# Side-chain swaps in a minibinder against a Pyrococcus furiosus DUF2226 protein

The target is a DUF2226 domain-containing protein from Pyrococcus furiosus.

Target sequence: MVRDMEFGNLKPGVENSVCLSAEDLLNTVLSVINSTKARGAYVKIFGKDMEDNYLLEMLVDGSRILAIECSYVQAKKKVVGEEAIKKLAELVELPLIVSVYPLDDNQFRLILANNLEVYSQTPAVPLSSVFKKGATRTIESAIEEAKEEKEEEIQKIMKKTEEIVTEEKKKKEEKKRSSNRNTKRKQN

Starting binder sequence: MSEELAKRMKESFKYLKKLFGDYMDFQISENPGEPPDEEDIEKEYEKFEKQLDEFEKEVEEEEEE

Predicted complex (target, then binder):
């Protein structure tokens, strides 16, 4: 996901900490965000099951997963979005190694901007929907609900963007008229 | 402490050590050009062992009531 940001100047809130349950994981992430008053966090999770080891990287905003990628270490395979969320839900009841890097507003915007493709493919599920006991039983519903909400949010953003473009066009024309009047008066 | 509970705890600690070992191997493979500093590796192992010791202590305290 964020290889350039993995080696950047991110200051960890928690680094290489063992989490033994889904509740520990949720509390670890939220505690770092809340105690630093961060805009969000970059979260690294390393896990293991009978088939492989996994590196999960995600961008969270304090309530939802915004972008997520899962690397299968032995298989040398990467998945994003929905598939990565499902894998995370399978791993949360197993012991995990977790690092949480709180992000200020600028850092958050930069990481998001560098990962827009992953963001576009990621249904924004609540952290509490994934970081819980038995998440595998309910994650499909949480994913479908998040997909519907993301589609609605995209429609709102498109409408707002059209309104902003219209307002900027009007302001540009008003400036042009004002500038022409000032130029005429100064000639005298 | 029952023998069965102690056996379960030992198996859980064995899994955690394997998880941590695999994680350290993964981090090394991601930096093939420069070997990690031995002091940094030792600090991470000490940190991990401390977390395991704290977990074991918490479990024992809950069982003794």
């Amino acid at each position: 996901m964020v290889r350039d940001m993995e080696f950047g100047n991110l200051k960890p809130g928690v680094e290489n900490s063992v989490c033994l349950s889904a509740e520990d994981l949720l509390n670890t992430v939220l505690s770092v965000i809340n105690s630093t008053k961060a805009r969000g966090a970059y979260v690294k999770i390393f896990g293991k099951d009978m088939e492989d080891n996994y590196l999960l990287e995600m961008l969270v905003d304090g309530s939802r997963i915004l972008a997520i990628e899962c690397s299968y270490v032995q298989a040398k395979k990467k998945v994003v979005g929905e598939e990565a969320i499902k894998k995370l839900a399978e791993l949360v009841e197993l012991p995990l190694i977790v690092s949480v890097y709180p992000l200020d507003d600028n850092q958050f915007r930069l990481i998001l901007a560098n990962n827009l493709e992953v963001y576009s493919q990621t249904p924004a599920v609540p952290l509490s929907s994934v970081f819980k006991k038995g998440a595998t039983r309910t994650i499909e519903s949480a994913i479908e609900e998040a997909k519907e909400e993301k589609e609605e949010e995209i429609q709102k953003i498109m409408k707002k963007t059209e309104e902003i473009v219209t307002e900027e066009k009007k302001k540009k024309e008003e400036k042009k008229r004002s500038s022409n009047r000032n130029t005429k008066r100064k000639q005298n | 402490m029952s023998e069965e509970l102690a056996k379960r705890m030992k198996e859980s600690f064995k899994y955690l050590k394997k998880l941590f070992g695999d994680y350290m191997d993964f981090q090394i493979s991601e930096n093939p050009g420069e070997p990690p500093d031995e002091e940094d590796i030792e600090k991470e192992y000490e940190k991990f062992e401390k977390q395991l010791d704290e977990f074991e202590k918490e479990v024992e305290e809950e069982e003794e009531e």

All structures and outcomes below are computed predictions, and no binding was measured.

## 1. Gln51Tyr

Gln51, in the binder's second helix, hydrogen-bonds to the backbone of target Asn16 and Val18 and rests against the Val18 side chain. Swapping it for tyrosine is predicted to be damaging, so the starting design remains the incumbent, the best design so far.

The variant cannot be placed on the target with confidence. Tyrosine cannot reproduce the amide's hydrogen bonding, and its hydroxyl may be poorly accommodated beside the target's valine.

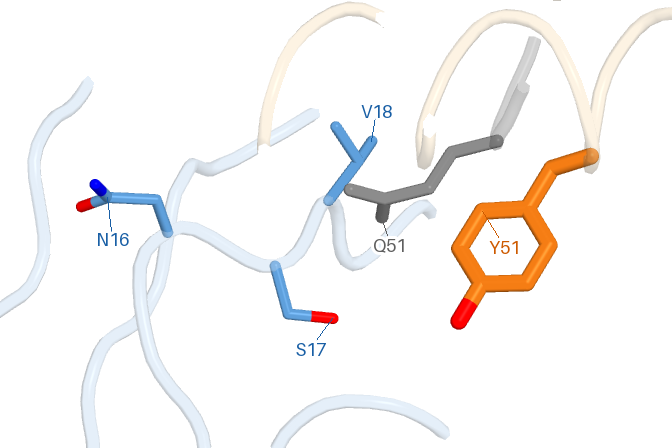
Gln51Tyr laid onto the earlier pose near target Asn16, Ser17 and Val18, with the old side chain gray, the new one orange and target residues blue. Here and below, any dashes link polar atoms that lie close in one sampled model; only those that persist from model to model count as bonds in the text.

## 2. Phe26Pro

In the first helix, the ring of binder Phe26 lies against a nonpolar patch formed by target Phe46, Leu55 and Val73. Proline here is predicted to be severely damaging, and the swap is discarded.

No reliable binding mode emerges. Proline offers much less surface to the patch and, lacking a backbone NH, probably disturbs the helix as well.

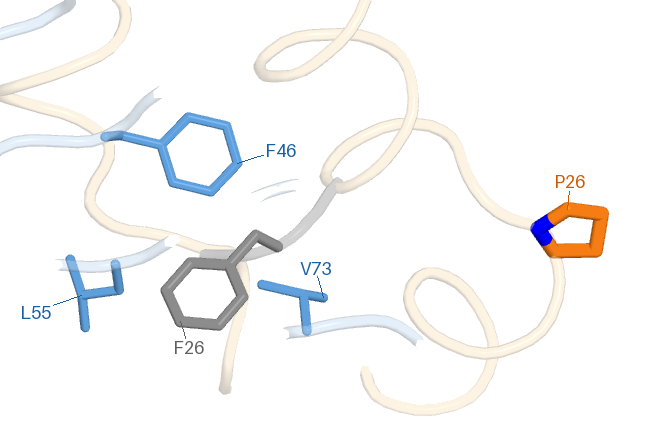
Phe26Pro laid onto the earlier pose, with target Phe46, Leu55 and Val73.

## 3. Tyr15Gln and Phe55Tyr

Binder Tyr15, in the first helix, hydrogen-bonds to the backbone of target Lys48 and leans on target Pro95. Binder Phe55, in the second helix, touches target Leu20. Together the swaps are predicted to be damaging, and neither is kept.

The variant's position on the target is uncertain. Glutamine gives up a ring suited to stacking on proline, while the new tyrosine brings a hydroxyl toward a nonpolar leucine. Either change could be responsible.

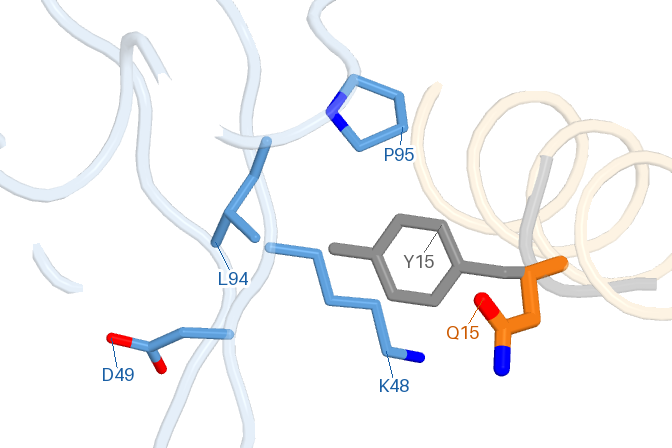
Tyr15Gln with target Lys48, Asp49, Leu94 and Pro95.

## 4. Leu19Glu and Lys47Leu

Leu19, in the binder's first helix, nestles among target Phe46, Gly47, Pro95, Leu96 and Ile97. Lys47, in its second helix, donates a hydrogen bond to the backbone of target Glu15. The prediction for this pair is heavily damaging, and the incumbent stands.

The complex has no dependable geometry. Burying a carboxylate in a largely nonpolar site is a plausible cause, but leucine at 47 also removes a hydrogen-bond donor, and the effects cannot be separated.

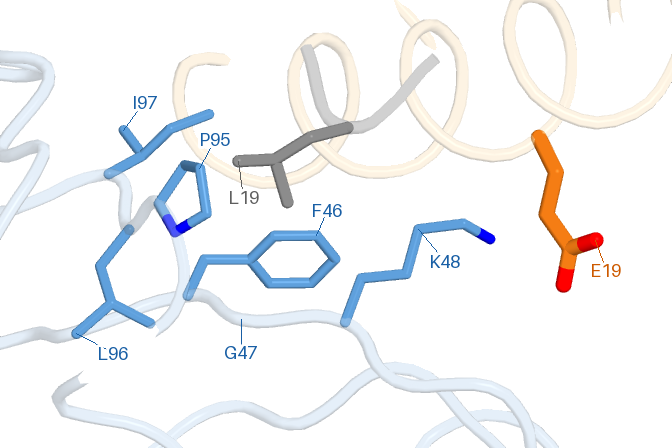
Leu19Glu laid onto the earlier pose, with target Phe46, Gly47, Lys48 and Pro95 to Ile97.

## 5. Tyr15Gln and Phe48Tyr

This step again replaces binder Tyr15, the partner of target Lys48 and Pro95. It also adds a hydroxyl to binder Phe48, which touches target Val18 from the second helix. The combination is predicted to be damaging and is dropped.

Again the binder finds no well-defined placement. Sharing Tyr15Gln with step 3 makes the lost ring a suspect, although both variants also carry a new tyrosine next to a nonpolar target residue.

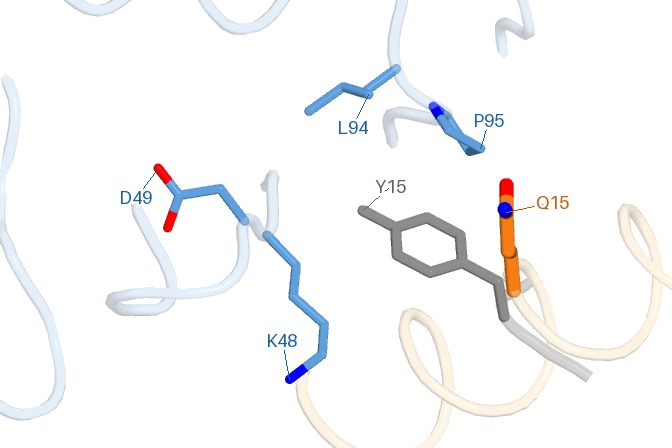
Tyr15Gln beside target Lys48, Asp49, Leu94 and Pro95.

## 6. Glu30Lys and Glu44Leu

Glu30, in the binder's first helix, has no persistent contact with the target, whereas Glu44, in the second, hydrogen-bonds to target Asn16. The pair is predicted to be strongly advantageous, and this variant becomes the incumbent.

Leu44 now lies against target Asn16. Binder Tyr15 reaches target Leu94, binder Phe20 reaches target Val18, and binder Lys47 gains a hydrogen bond to the backbone of target Asn16. Binder Gln51 loses its bond to that backbone, while binder Leu16 and Phe48 part from target Leu20 and Val18, respectively.

Leucine may help by covering Asn16 without the cost of stripping water from a charged group. Lys30 sits near target Lys44, a like-charge pairing that does not explain the gain. Neither swap can be credited alone.

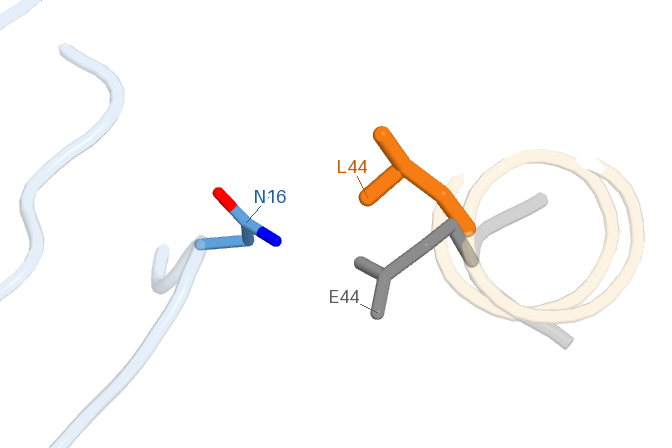
Glu44Leu with target Asn16.

## 7. Lys18His and Leu19Asp

In the incumbent's first helix, Lys18 only grazes target Lys48. Its neighbor Leu19 contacts that lysine along with target Phe46, Gly47, Pro95, Leu96 and Ile97. These swaps are predicted to be highly damaging and are not carried forward.

The variant cannot be docked with any certainty. As in step 4, an acid at 19 probably fares badly in nonpolar surroundings, and aspartate is also a poor helix former. The histidine's share is unknown.

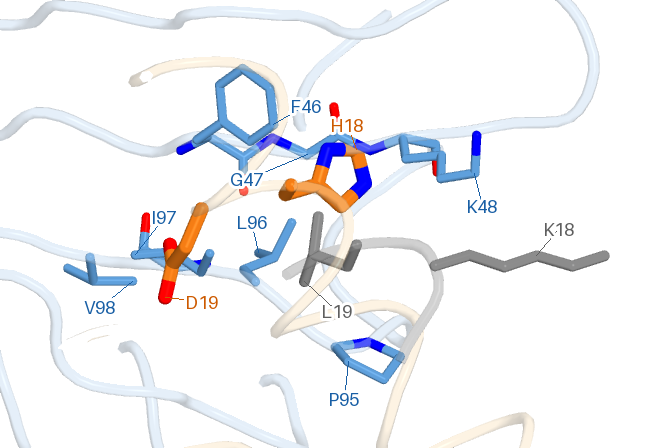
Leu19Asp and Lys18His laid onto the earlier pose, with target Phe46 to Lys48 and Pro95 to Val98.

## 8. Lys18Arg and Leu19Val

The same binder positions change here: Lys18, at the fringe of target Lys48, and Leu19, seated between target Phe46 and the Pro95 to Ile97 stretch. The result is predicted to be damaging, leaving the incumbent in place.

Arg18 makes as little contact as the lysine did. Val19 keeps target Phe46, Lys48 and Ile97 but no longer reaches Gly47, Pro95 or Leu96. Binder Leu16 picks up target Val18, while binder Tyr15 and Lys47 lose their links to target Leu94 and Asn16. Valine seems too short to fill the site, though the arginine may contribute.

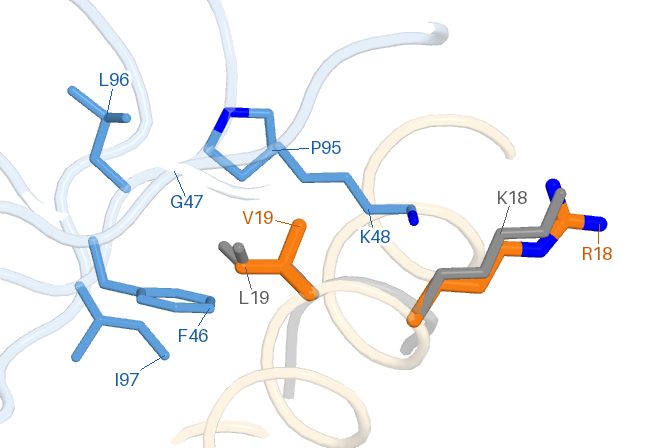
Leu19Val and Lys18Arg with target Phe46 to Lys48 and Pro95 to Ile97.

## 9. Leu44Phe and Phe55Met

Both swaps fall in the binder's second helix, where Leu44 covers target Asn16 and Phe55 meets target Leu20. A large damaging effect is predicted, and the pair is rejected.

The new side chains keep the same partners, but binder Tyr15 loses target Leu94 and binder Lys47 loses its bond to target Asn16. A bulkier residue at 44 or a more flexible one at 55 may shift the fit, yet these modest changes hardly account for the size of the drop.

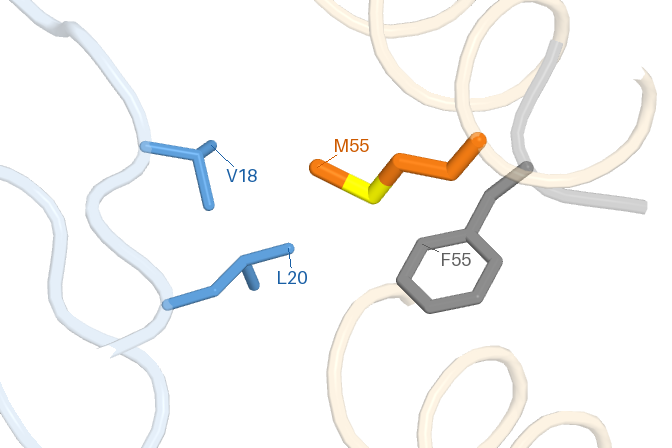
Phe55Met with target Val18 and Leu20.

## 10. Phe26Glu and Leu44Tyr

This step replaces binder Phe26, on the patch of target Phe46, Leu55 and Val73, and binder Leu44, against target Asn16. It is predicted to be very damaging, so the incumbent is unchanged.

No trustworthy arrangement of the complex results. Glutamate would press a charge against a hydrophobic surface, and tyrosine at 44 may be too bulky. Their separate costs are unresolved.

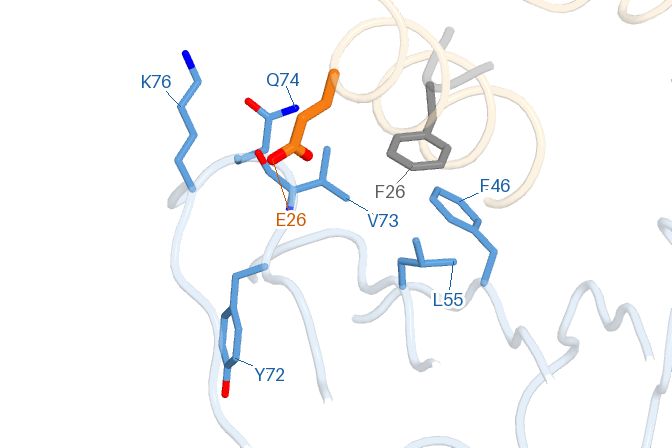
Phe26Glu laid onto the earlier pose, with nearby target residues including Phe46, Leu55 and Val73.

## 11. Phe48Ile

In the incumbent, binder Phe48 extends from the second helix to target Ile97. Isoleucine in its place is predicted to be severely damaging and is not retained.

Ile48 makes no lasting contact with the target. Binder Tyr15 also loses target Leu94, and binder Lys47 its bond to target Asn16. The position appears to need the ring's reach, which a shorter hydrophobic side chain cannot supply.

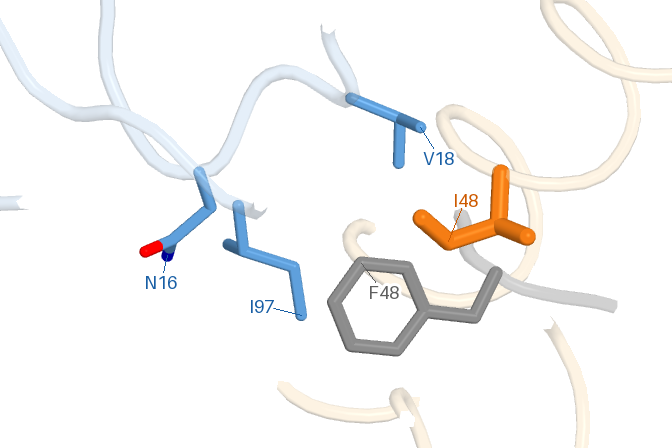
Phe48Ile with target Asn16, Val18 and Ile97.

## 12. Phe26Asp

Binder Phe26, which contacts target Phe46, Leu55 and Val73, is now the only residue changed. For aspartate the predicted effect is strongly damaging, and the phenylalanine stays.

The binding mode becomes uncertain. A short, charged side chain would leave the nonpolar patch uncovered, the likely problem it shares with proline and glutamate.

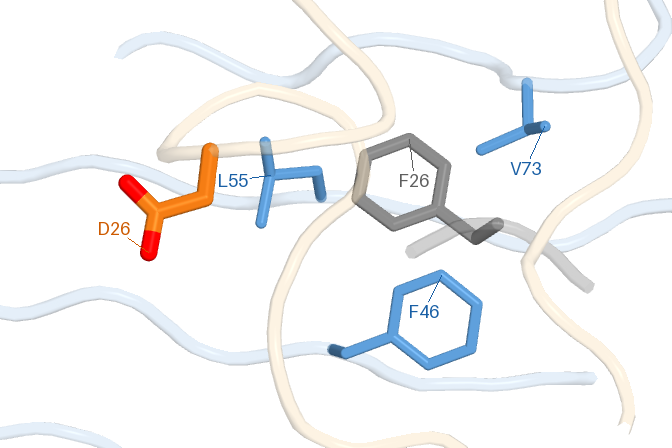
Phe26Asp laid onto the earlier pose, with target Phe46, Leu55 and Val73.

## 13. Leu44Ile

Binder Leu44, lying against target Asn16, is exchanged for its isomer. This swap is predicted to be damaging, and the incumbent keeps leucine.

Ile44 still touches Asn16, and binder Leu16 regains target Leu20, but binder Lys47 no longer bonds to the Asn16 backbone. Since size and polarity barely change, shape is the probable cause: isoleucine branches closer to the backbone and suits helices less well.

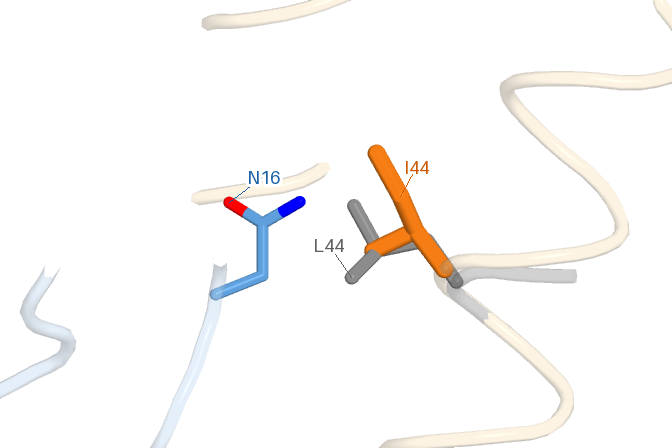
Leu44Ile with target Asn16.

## 14. Phe26Met

Methionine replaces the ring of binder Phe26 against target Phe46, Leu55 and Val73. The exchange is predicted to be highly damaging and is set aside.

Met26 holds on to target Phe46 and Val73 but misses Leu55. Binder Lys47 loses its bond to target Asn16, and binder Lys30 is no longer close to target Lys44. Taken with the other swaps at 26, this suggests that the patch needs a broad, rigid ring as well as nonpolar character.

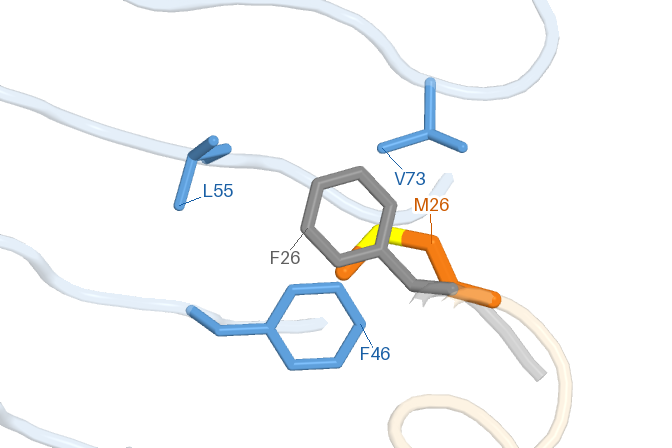
Phe26Met with target Phe46, Leu55 and Val73.

## 15. Ser12Gln

Ser12, in the binder's first helix, does not consistently touch the target. Glutamine here is predicted to be advantageous, and the variant takes over as the incumbent.

Gln12 just brushes target Leu20 and Pro95, while binder Tyr15 loses target Leu94. Such light contacts explain little. The longer side chain may extend the edge of the interface, and glutamine generally stabilizes a helix better than serine.

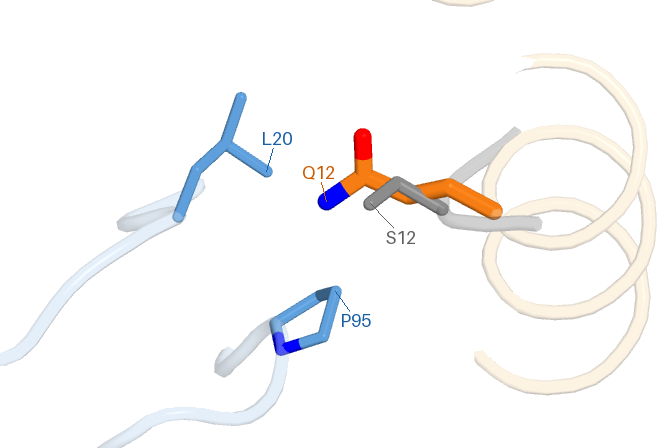
Ser12Gln with target Leu20 and Pro95.

## 16. Leu16Ala and Gln51Phe

Binder Leu16 touches target Pro95 from the first helix, and binder Gln51 touches target Val18 from the second. Jointly, the swaps are predicted to be advantageous, and both enter the incumbent.

Ala16 has no stable target contact, while Phe51 spans target Val18 and Leu20. Binder Gln12 now hydrogen-bonds to the backbone of target Leu20, and binder Tyr15 recovers target Leu94. Binder Lys18 settles against target Lys48 as binder Leu19 leaves it.

The ring plausibly suits this nonpolar surface, and alanine may make room for it, but neither swap is isolated. The contrast with tyrosine in step 1 could reflect the absent hydroxyl or the altered background, in which Gln51 had already lost its backbone bonding.

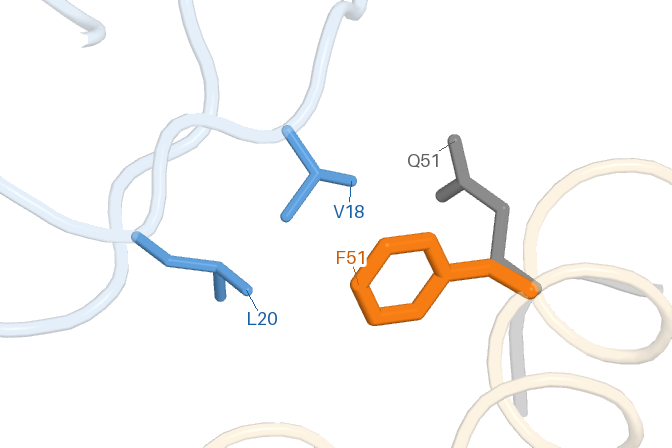
Gln51Phe with target Val18 and Leu20.

## The best design

The overall best design carries Ser12Gln, Leu16Ala, Glu30Lys, Glu44Leu and Gln51Phe. It is predicted to be a large improvement on the start, and its interface is modelled with confidence.

Final binder sequence: MSEELAKRMKEQFKYAKKLFGDYMDFQISKNPGEPPDEEDIEKLYEKFEKFLDEFEKEVEEEEEE

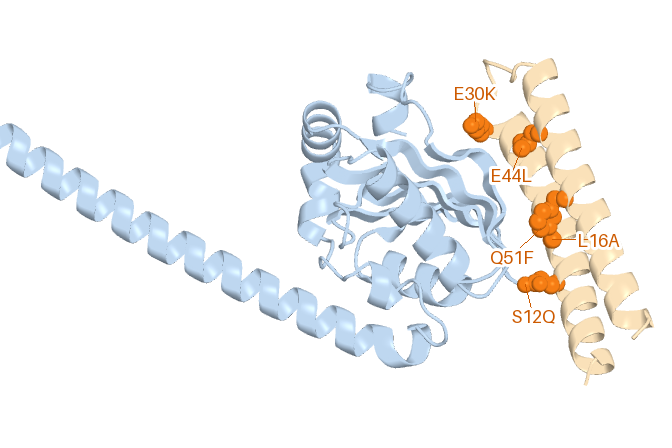
The whole final complex, with the target pale blue, the binder pale orange and side chains that differ from the start as orange spheres.

## What the target wants from a binder

The predictions favor close-fitting nonpolar side chains over the target's strands. In the binder's first helix, this means phenylalanine at 26 on target Phe46, Leu55 and Val73, and leucine at 19 between target Phe46 and Pro95 to Ile97. In the second, it means phenylalanine at 48 on target Val18 and Ile97, and leucine at 44 on target Asn16. Phenylalanine at 51 is favored together with alanine at 16.

Polar groups do well around this core. Binder Gln12, Tyr15 and Lys47 hydrogen-bond to the target's backbone, and the ring of Tyr15 also covers target Leu94 and Pro95. Binder Asp22 forms a salt bridge with target Lys48 and a hydrogen bond to target Asn53. Binder Tyr23 bonds to target Asn16 while covering target Phe46 and Ile97, and binder Phe20 meets target Val18 and Ile97. Positions 20, 22 and 23 are never varied, so their value is inferred from contacts alone.

The predictions argue against proline, aspartate or methionine at 26, isoleucine at 44 or 48, and tyrosine at 51 in the starting background. With less certainty, because the swaps come in pairs, they also disfavor acids or valine at 19, glutamate at 26, aromatic rings at 44, tyrosine at 48, and replacing Tyr15 or Phe55. Across these sites, being hydrophobic appears insufficient unless the side chain also has the length and shape to fit.